Engineer: The target is a GNAT family N-acetyltransferase from Bacillales: MEIKTGENKFYIGNDSGDPDAELHYEPTDSKLINIDHTYVSESLRGQGVGEMLVEKVVDYARQEGVQITASCPFAKKELSNRSEFEDVLATK

The starting antibody Fv, numbered sequentially along each chain, is: VH: QVQLVQSGAEVKKPGASVKVSCKAFGYTFTRDVIHWVRQAPGQGLEWVGWIDISKDLTNYAQKFQGRVTMTRDTSISTAYMELSRLRSDDTAVYYCARSDYYTQALDIWGQGTMVTVSS VL: DIQMTQSPSSVSASVGDRVTIACRASESVGFFLNWYQQRPGKAPQLLIYAADYLLSGVPSRFSGSGSGTDFTLTINSLQPEDFATYYCQQYYTSRDTFGGGTKLEIK

Computed backbone of the complex, before any changes:
């Protein structure tokens, strides 16, 4: 299962508008991104795919020197529950 | 307006099959996941399964394995559920519902189709 | 499959009351839990997703809480239209399950 990079997103499957899973973010500042959506299709549920997408965007944030906020429910809960992500969280 | 419209009520004998349709209006059907949920008279909701329209993939509740088939015809924006070897305890209202991309919950439901199985 | 148990199975209450409905999963579902309202003779309607996120257009008197195995739907200051049956639903796995329902009746 391969996570691919798209425009302001990471995804699994088809980029043409029907991915199997995706995480979308928006730059809100030169040093800040907001995760506004996380989607995992029914066929991929129960396999840790959402967690993998969050880990991918955390790695991206570290590489780019940016921090993360989240407005989408899954990413917000996942980021706040894992202390190993504290280095990339904007304001607690 | 976004809606799902189901076929009409059915009366069947034990041992027969029933095929319920669910037609989508007002949105792009081909990327949906359609769930089927039934409700016996006076009882709660029971998940039957889902069909991923674009991938033509299905997943069924264990108790329906071997008796249920979910299909679709994208040319008429319609999903189908067929239940075979009917018995009296299959009497229920059968709903189709769309899994919403953003909430990942069942946000649009059909009106339900009453299937009555009696001798 | 993950079993969902709702309690109570029914509750009698008056307009203006506060009501709490519980939902328990047989194993952790994280926060992957939805709440539905079903009025008599109607299809269910989504109220709450992701345990505590209120669907747009749902009155603020509805709230959800919980994670893991224990979840609660709370209705503050009941209105006449709130007398219905309420269902929880887990979507943690690819095979959904619903709770048995809680019927909310006029006292």
């Amino acid at each position: 299962m391969e996570i691919k990079t798209g425009e302001n997103k990471f995804y699994i499957g088809n980029d043409s508008g029907d991915p199997d899973a995706e995480l979308h973010y928006e730059p809100t500042d030169s040093k800040l991104i907001n995760i506004d959506h996380t989607y995992v299709s029914e066929s991929l549920r129960g396999q840790g795919v959402g967690e993998m997408l969050v880990e991918k965007v955390v790695d991206y944030a570290r590489q780019e020197g940016v921090q993360i906020t989240a407005s989408c429910p899954f990413a917000k809960k996942e980021l706040s529950n894992r202390s190993e992500f504290e280095d990339v969280l904007a304001t607690k | 307006q976004v809606q799902l419209v189901q076929s009409g009520a059915e009366v069947k004998k034990p041992g027969a099959s029933v095929k319920v349709s669910c037609k989508a209006f007002g949105y792009t059907f081909t990327r949906d996941v359609i769930h089927w949920v039934r409700q016996a008279p006076g009882q709660g909701l029971e998940w039957v399964g889902w069909i991923d329209i674009s991938k033509d993939l299905t997943n069924y509740a264990q108790k329906f394995q071997g008796r249920v088939t979910m299909t679709r015809d994208t040319s008429i924006s319609t999903a189908y559920m067929e239940l075979s070897r009917l018995r009296s305890d299959d009497t229920a209202v059968y709903y189709c519902a769309r899994s919403d991309y953003y909430t990942q919950a069942l946000d649009i439901w059909g009106q339900g189709t009453m299937v009555t199985v009696s001798s | 499959d993950i079993q969902m148990t709702q309690s109570p199975s029914s509750v009698s209450a008056s307009v203006g009351d506060r009501v709490t409905i519980a939902c328990r999963a047989s194993e952790s579902v994280g926060f992957f839990l939805n709440w539905y309202q079903q009025r008599p003779g109607k299809a269910p309607q989504l109220l709450i997703y992701a345990a505590d996120y209120l669907l747009s257009g749902v009155p603020s008197r509805f709230s959800g809480s919980g994670s893991g195995t224990d979840f609660t739907l709370t209705i503050n200051s009941l209105q006449p239209e709130d007398f219905a049956t309420y269902y929880c639903q887990q979507y943690y796995t690819s095979r959904d399950t619903f709770g048995g329902g809680t019927k909310l009746e006029i006292k």

Analyst: All structures and outcomes here are computed predictions, plausible but unverified by measurement.

Engineer: Does the mutant with VL Phe31Tyr and VL Asp52Tyr bind more tightly than the start, our first reference?

Analyst: No, it is predicted to bind far less tightly. VL Tyr31 keeps the phenylalanine's contact with target Lys77 but loses target Phe74. VL Tyr52 merely rests against Lys77, where the aspartate forms a salt bridge, and VL Tyr53 loses that lysine too. Either mutation could be responsible.

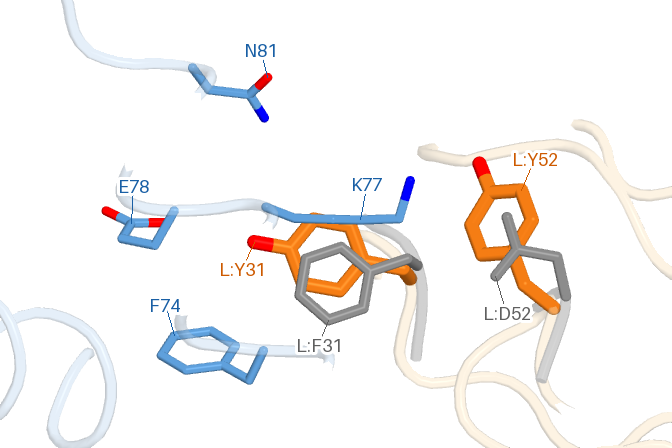
VL Phe31Tyr and Asp52Tyr, old side chains gray and new ones orange, with target Phe74, Lys77, Glu78 and Asn81 in blue. The close-ups each come from a single predicted structure, whose polar contacts are dashed; the text follows the consensus of the predictions, so the two can differ.

Engineer: Do VH Tyr102Thr and VL Asp52Lys strengthen or weaken the complex?

Analyst: They weaken the modelled complex greatly. In the reference, VH Tyr102 lies against target His37 and VL Asp52 pairs with target Lys77. Two facing lysines would plausibly repel, but the mutant cannot be placed reliably on the target, so its contacts are unknown.

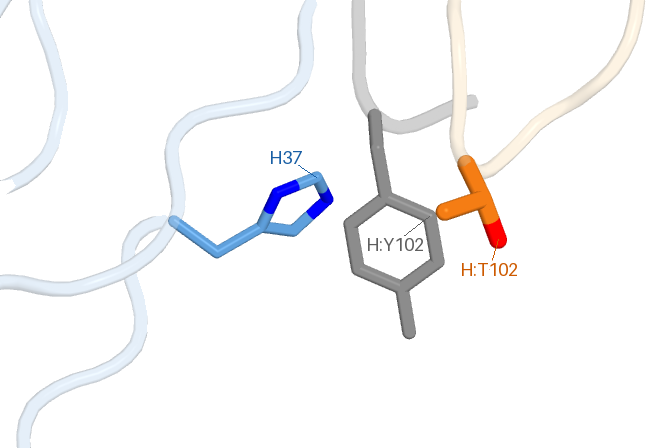
VH Tyr102Thr with target His37.

Engineer: After VH Trp50Gly and VH Ser54Asp, does the binder attach better?

Analyst: No, it is expected to attach much less well. In the reference's CDR-H2, Trp50 covers target Glu42 and Ser43, and Ser54 hydrogen-bonds to target Asp18. The mutant has no dependable binding geometry, so I can only infer that losing the large ring, bringing two acids together, or both do the harm.

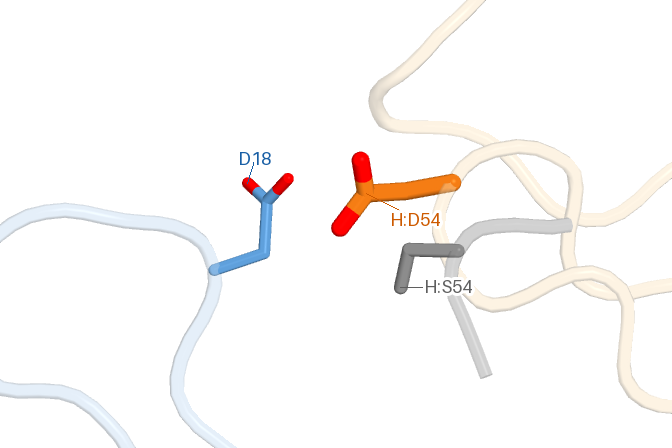
VH Ser54Asp with target Asp18.

Engineer: Do VH Tyr101Arg and VL Phe32Tyr leave affinity unchanged?

Analyst: No, predicted affinity increases, and this mutant becomes the reference. VH Tyr101 hydrogen-bonds to target Glu22 and touches target His37 and Tyr39. The arginine stays against Tyr39, hydrogen-bonds to it and forms a salt bridge with target Asp18, which loses its bond to VH Ser54. VL Tyr32 keeps the ring contact with target Phe74 and adds a hydrogen bond to target Glu78. VH Gln104, VL Ala50 and VL Tyr91 also close around Phe74. Both mutations offer partners to target acids, so either may supply the gain.

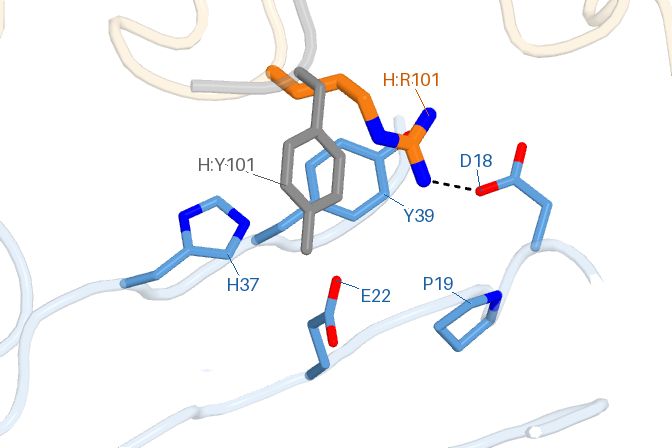
VH Tyr101Arg with target Asp18, Pro19, Glu22, His37 and Tyr39.

Engineer: Does the VL Gly30Lys mutant bind more tightly than this reference?

Analyst: Yes, more tightly in the prediction, so the lysine joins the reference. Glycine at this CDR-L1 position makes no lasting target contact, whereas lysine forms salt bridges with target Glu51 and Glu78. A long, positive side chain appears well suited to this acidic helical surface.

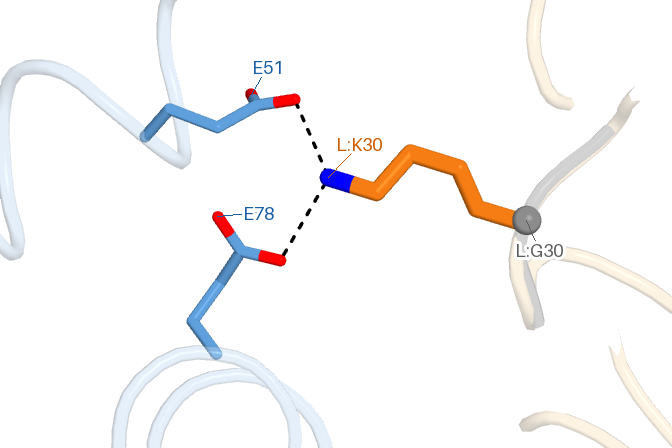
VL Gly30Lys with target Glu51 and Glu78.

Engineer: Does VH His35Asp strengthen or weaken the complex?

Analyst: It weakens the predicted complex sharply. This CDR-H1 histidine touches target Glu42 and hydrogen-bonds to it. Aspartate puts a negative charge there instead, and VL Asp96 also ends up near Glu42, so repulsion probably compounds the lost bond. The bridge from VH Arg101 to target Asp18 goes too.

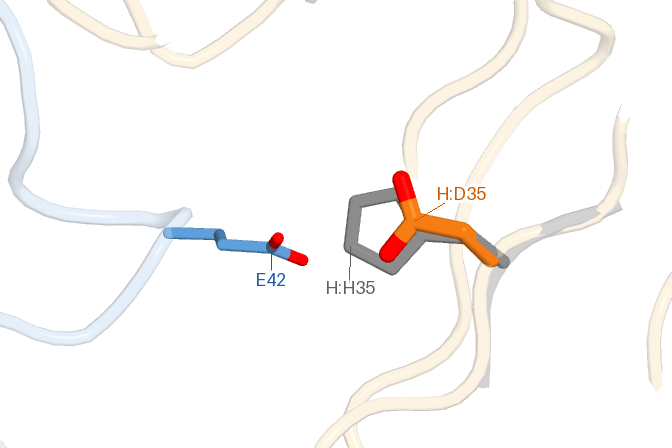
VH His35Asp with target Glu42.

Engineer: Does the binder attach better after VH Tyr102Lys?

Analyst: No, it is modelled to attach about as before, and the reference stays. This CDR-H3 tyrosine only grazes target His37, Pro73 and Phe74, and lysine likewise skims His37 and Phe74, so little seems at stake. VH Arg101 trades its bridge with target Asp18 for simple contact.

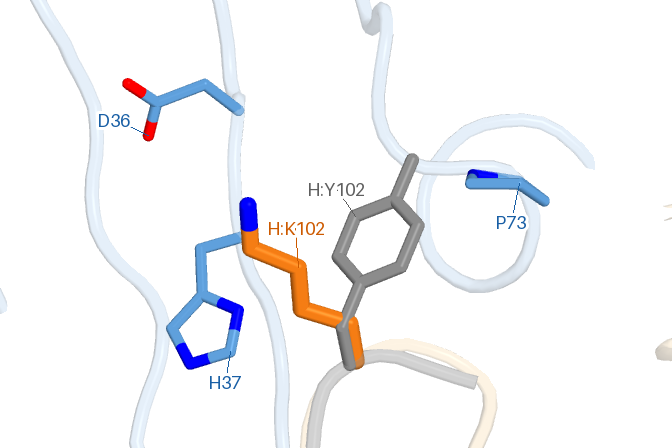
VH Tyr102Lys with target Asp36, His37 and Pro73.

Engineer: Does VL Tyr91Asp leave affinity intact?

Analyst: Yes, computed affinity is about the same, so the reference stands. The CDR-L3 ring's contact with target Phe74 disappears, and aspartate hardly reaches target Arg45. VH Arg101 loses its bridge to target Asp18, but VH Gln104 gains hydrogen bonds to target Val40 and Arg45, which may compensate.

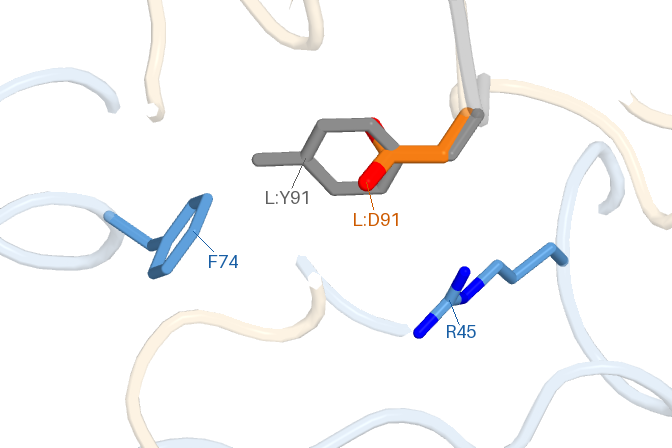
VL Tyr91Asp with target Arg45 and Phe74.

Engineer: Does the VH Gln104Thr mutant bind more tightly than the reference?

Analyst: No, it is predicted to bind less tightly. Glutamine extends from CDR-H3 to hydrogen-bond with the backbone of target Thr38 and lie against target Tyr39 and Phe74. Threonine makes only glancing contacts. It is also polar, but apparently too short to do that job.

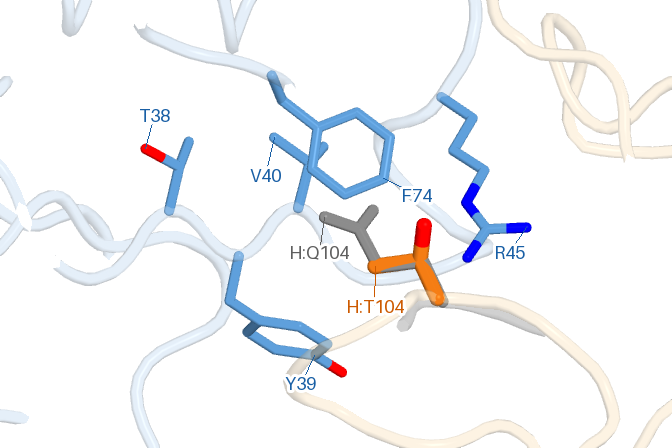
VH Gln104Thr with target Thr38, Tyr39, Val40, Arg45 and Phe74.

Engineer: Do VH His35Arg and VL Phe31Asp strengthen or weaken the complex?

Analyst: They weaken it severely in the model. VH Arg35 replaces the hydrogen bond to target Glu42 with a salt bridge, but also approaches the positive target Arg45. VL Asp31 still touches target Lys77 but gives up the ring's contacts with target Phe74 and Glu78. Repulsion, lost packing or both may outweigh the new bridge.

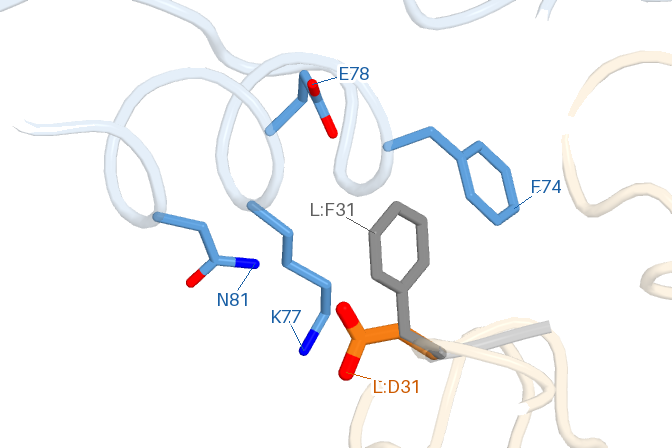
VL Phe31Asp with target Phe74, Lys77, Glu78 and Asn81.

Engineer: With VH Tyr102Lys and VH Asp107Leu together, does the binder attach better?

Analyst: Yes, it is expected to attach better, and both enter the reference. VH Lys102 only brushes the target, like the tyrosine, and VH Arg101 again swaps its bridge to target Asp18 for simple contact. Since Tyr102Lys alone is neutral, the gain points to Asp107Leu, at least in this pairing. Neither residue at VH 107 steadily touches the target, so the contacts do not explain it.

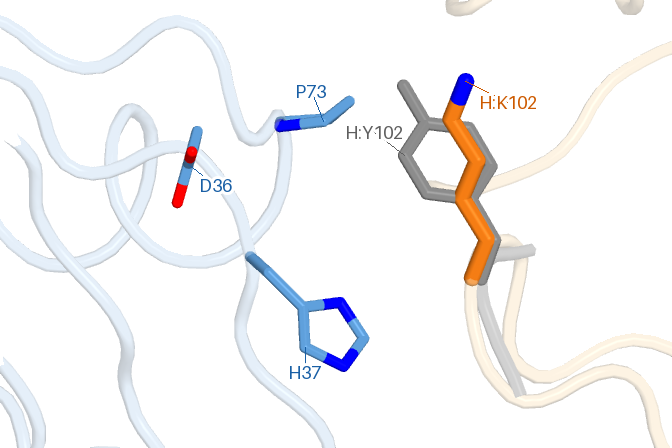
VH Tyr102Lys with target Asp36, His37 and Pro73.

Engineer: Do VL Ala50Phe and VL Tyr91Phe leave affinity intact?

Analyst: Yes, predicted affinity holds roughly level, and neither is kept. VL Phe50 adds target Pro73 to alanine's contact with target Phe74, while VL 91 shifts from Phe74 to target Arg45. VH Gln104 also loses Phe74, and VH Arg101 switches its bridge from target Glu22 to Asp18. Contacts seem redistributed without net benefit.

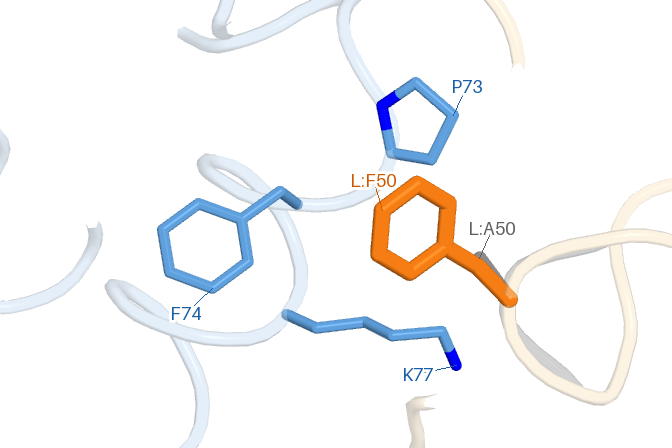
VL Ala50Phe with target Pro73, Phe74 and Lys77.

Engineer: Does the mutant with VH Gln104Arg and VL Thr93Gly bind more tightly?

Analyst: No, about as tightly by prediction, leaving the reference unchanged. VH Gln104 lies against target Tyr39 and Phe74. Arginine keeps Phe74, touches target Val40 and hydrogen-bonds to target Thr38, which fits a need for reach here. VL 93 only skims target Arg45 and Gly46 with either residue.

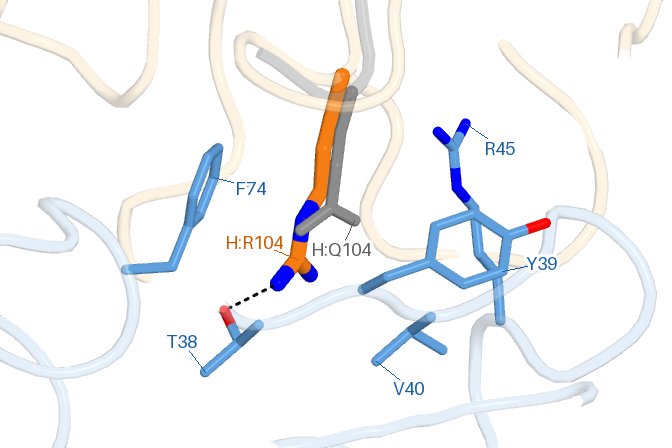
VH Gln104Arg with target Thr38, Tyr39, Val40, Arg45 and Phe74.

Engineer: Do VH Ser99Glu and VL Lys30Arg strengthen or weaken the complex?

Analyst: They weaken the computed complex greatly. VH Ser99 hydrogen-bonds to target Glu42, whereas glutamate presses a like charge against it, though it also pairs with target Arg45. VL Arg30 keeps the bridge to target Glu78 but loses target Glu51. Crowding acids is a plausible cause, but the lost bridge may contribute.

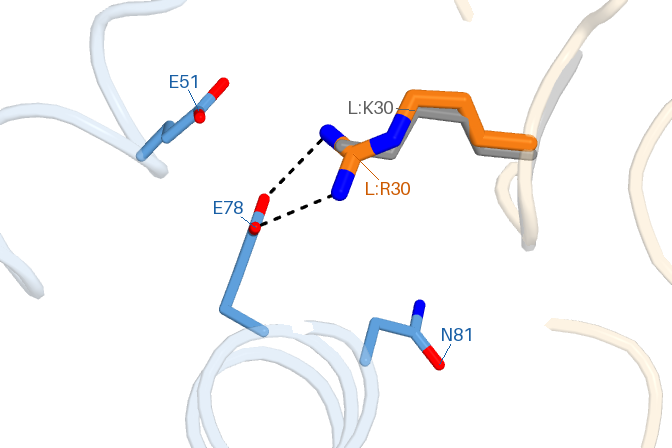
VL Lys30Arg with target Glu51, Glu78 and Asn81.

Engineer: After VH Ser99Leu and VL Tyr91Pro, does the binder attach better?

Analyst: No, it is modelled to attach less well. VH Leu99 touches target Glu42 but cannot replace serine's hydrogen bond, and VH His35 no longer nestles against that glutamate. VL Pro91 exchanges the contact with target Phe74 for a backbone hydrogen bond to target Arg45. Since VL 91 tolerates other changes, I suspect the leucine, though proline could also distort its loop.

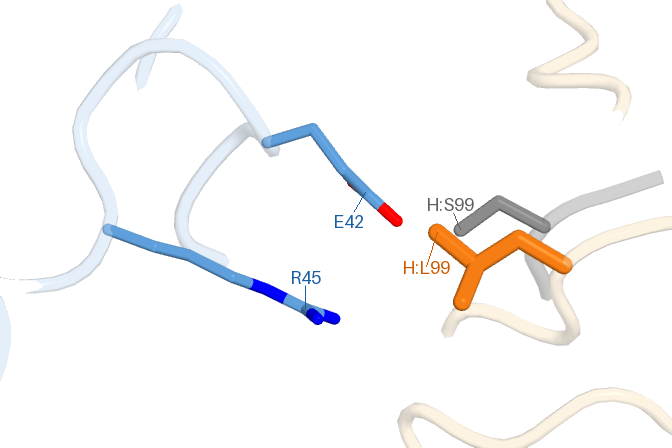
VH Ser99Leu with target Glu42 and Arg45.

Engineer: Do VL Phe31Tyr and VL Tyr91Leu leave affinity intact?

Analyst: Yes, expected affinity is essentially intact, and the reference stays. VL Tyr31 keeps the contacts with target Phe74, Lys77 and Glu78 and gains a hydrogen bond to Glu78, but VL Tyr32 loses its own, perhaps cancelling the benefit. VL Leu91 meets target Arg45 instead of Phe74. Tolerance of VL Tyr31 here hints that VL Asp52Tyr is the costly mutation in the first mutant, although the backgrounds differ.

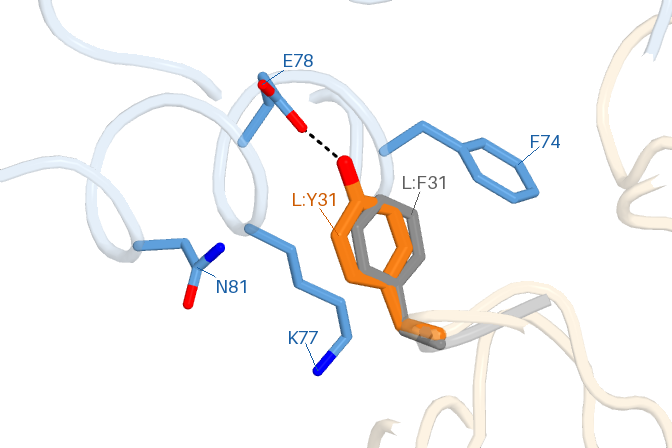
VL Phe31Tyr with target Phe74, Lys77, Glu78 and Asn81.

Engineer: Which design is best overall?

Analyst: The one with VH Tyr101Arg, Tyr102Lys and Asp107Leu plus VL Gly30Lys and Phe32Tyr. Its interface is modelled with confidence, and it is predicted to bind far better than the start: VH: QVQLVQSGAEVKKPGASVKVSCKAFGYTFTRDVIHWVRQAPGQGLEWVGWIDISKDLTNYAQKFQGRVTMTRDTSISTAYMELSRLRSDDTAVYYCARSDRKTQALLIWGQGTMVTVSS VL: DIQMTQSPSSVSASVGDRVTIACRASESVKFYLNWYQQRPGKAPQLLIYAADYLLSGVPSRFSGSGSGTDFTLTINSLQPEDFATYYCQQYYTSRDTFGGGTKLEIK

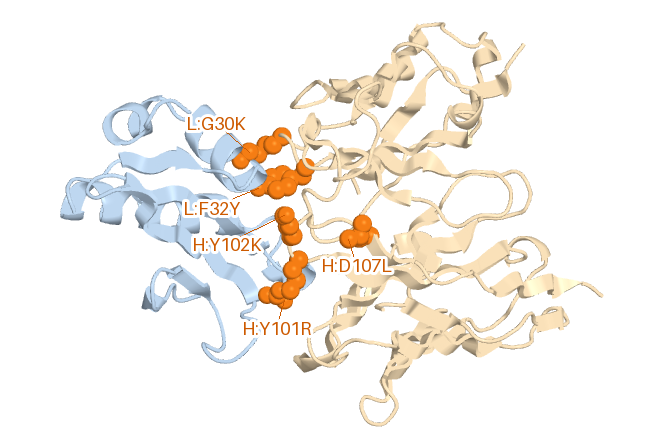
The final complex, target pale blue and binder pale orange, with side chains that differ from the start as orange spheres.

Engineer: What does this target want from a binder?

Analyst: The predictions favor hydrogen-bonding partners for target Glu42, namely VH His35 and Ser99, with VH Trp50 alongside. They favor aromatic rings at VL 31 and 32 against target Phe74, and a long polar side chain at VH 104. They also favor complementary charges: VL Lys30 for target Glu51 and Glu78, VL Asp52 for target Lys77, and VH Arg101 near target Asp18 and Glu22. VL 91 is permissive, VH 102 accepts lysine, and leucine at VH 107 seems to help indirectly.

They argue against acids near target Glu42 and against shortening VH 104. Less certainly, because those mutations come in pairs, they disfavor arginine at VH 35, leucine at VH 99, replacing VL Asp52, and removing the rings at VH 50 or VL 31.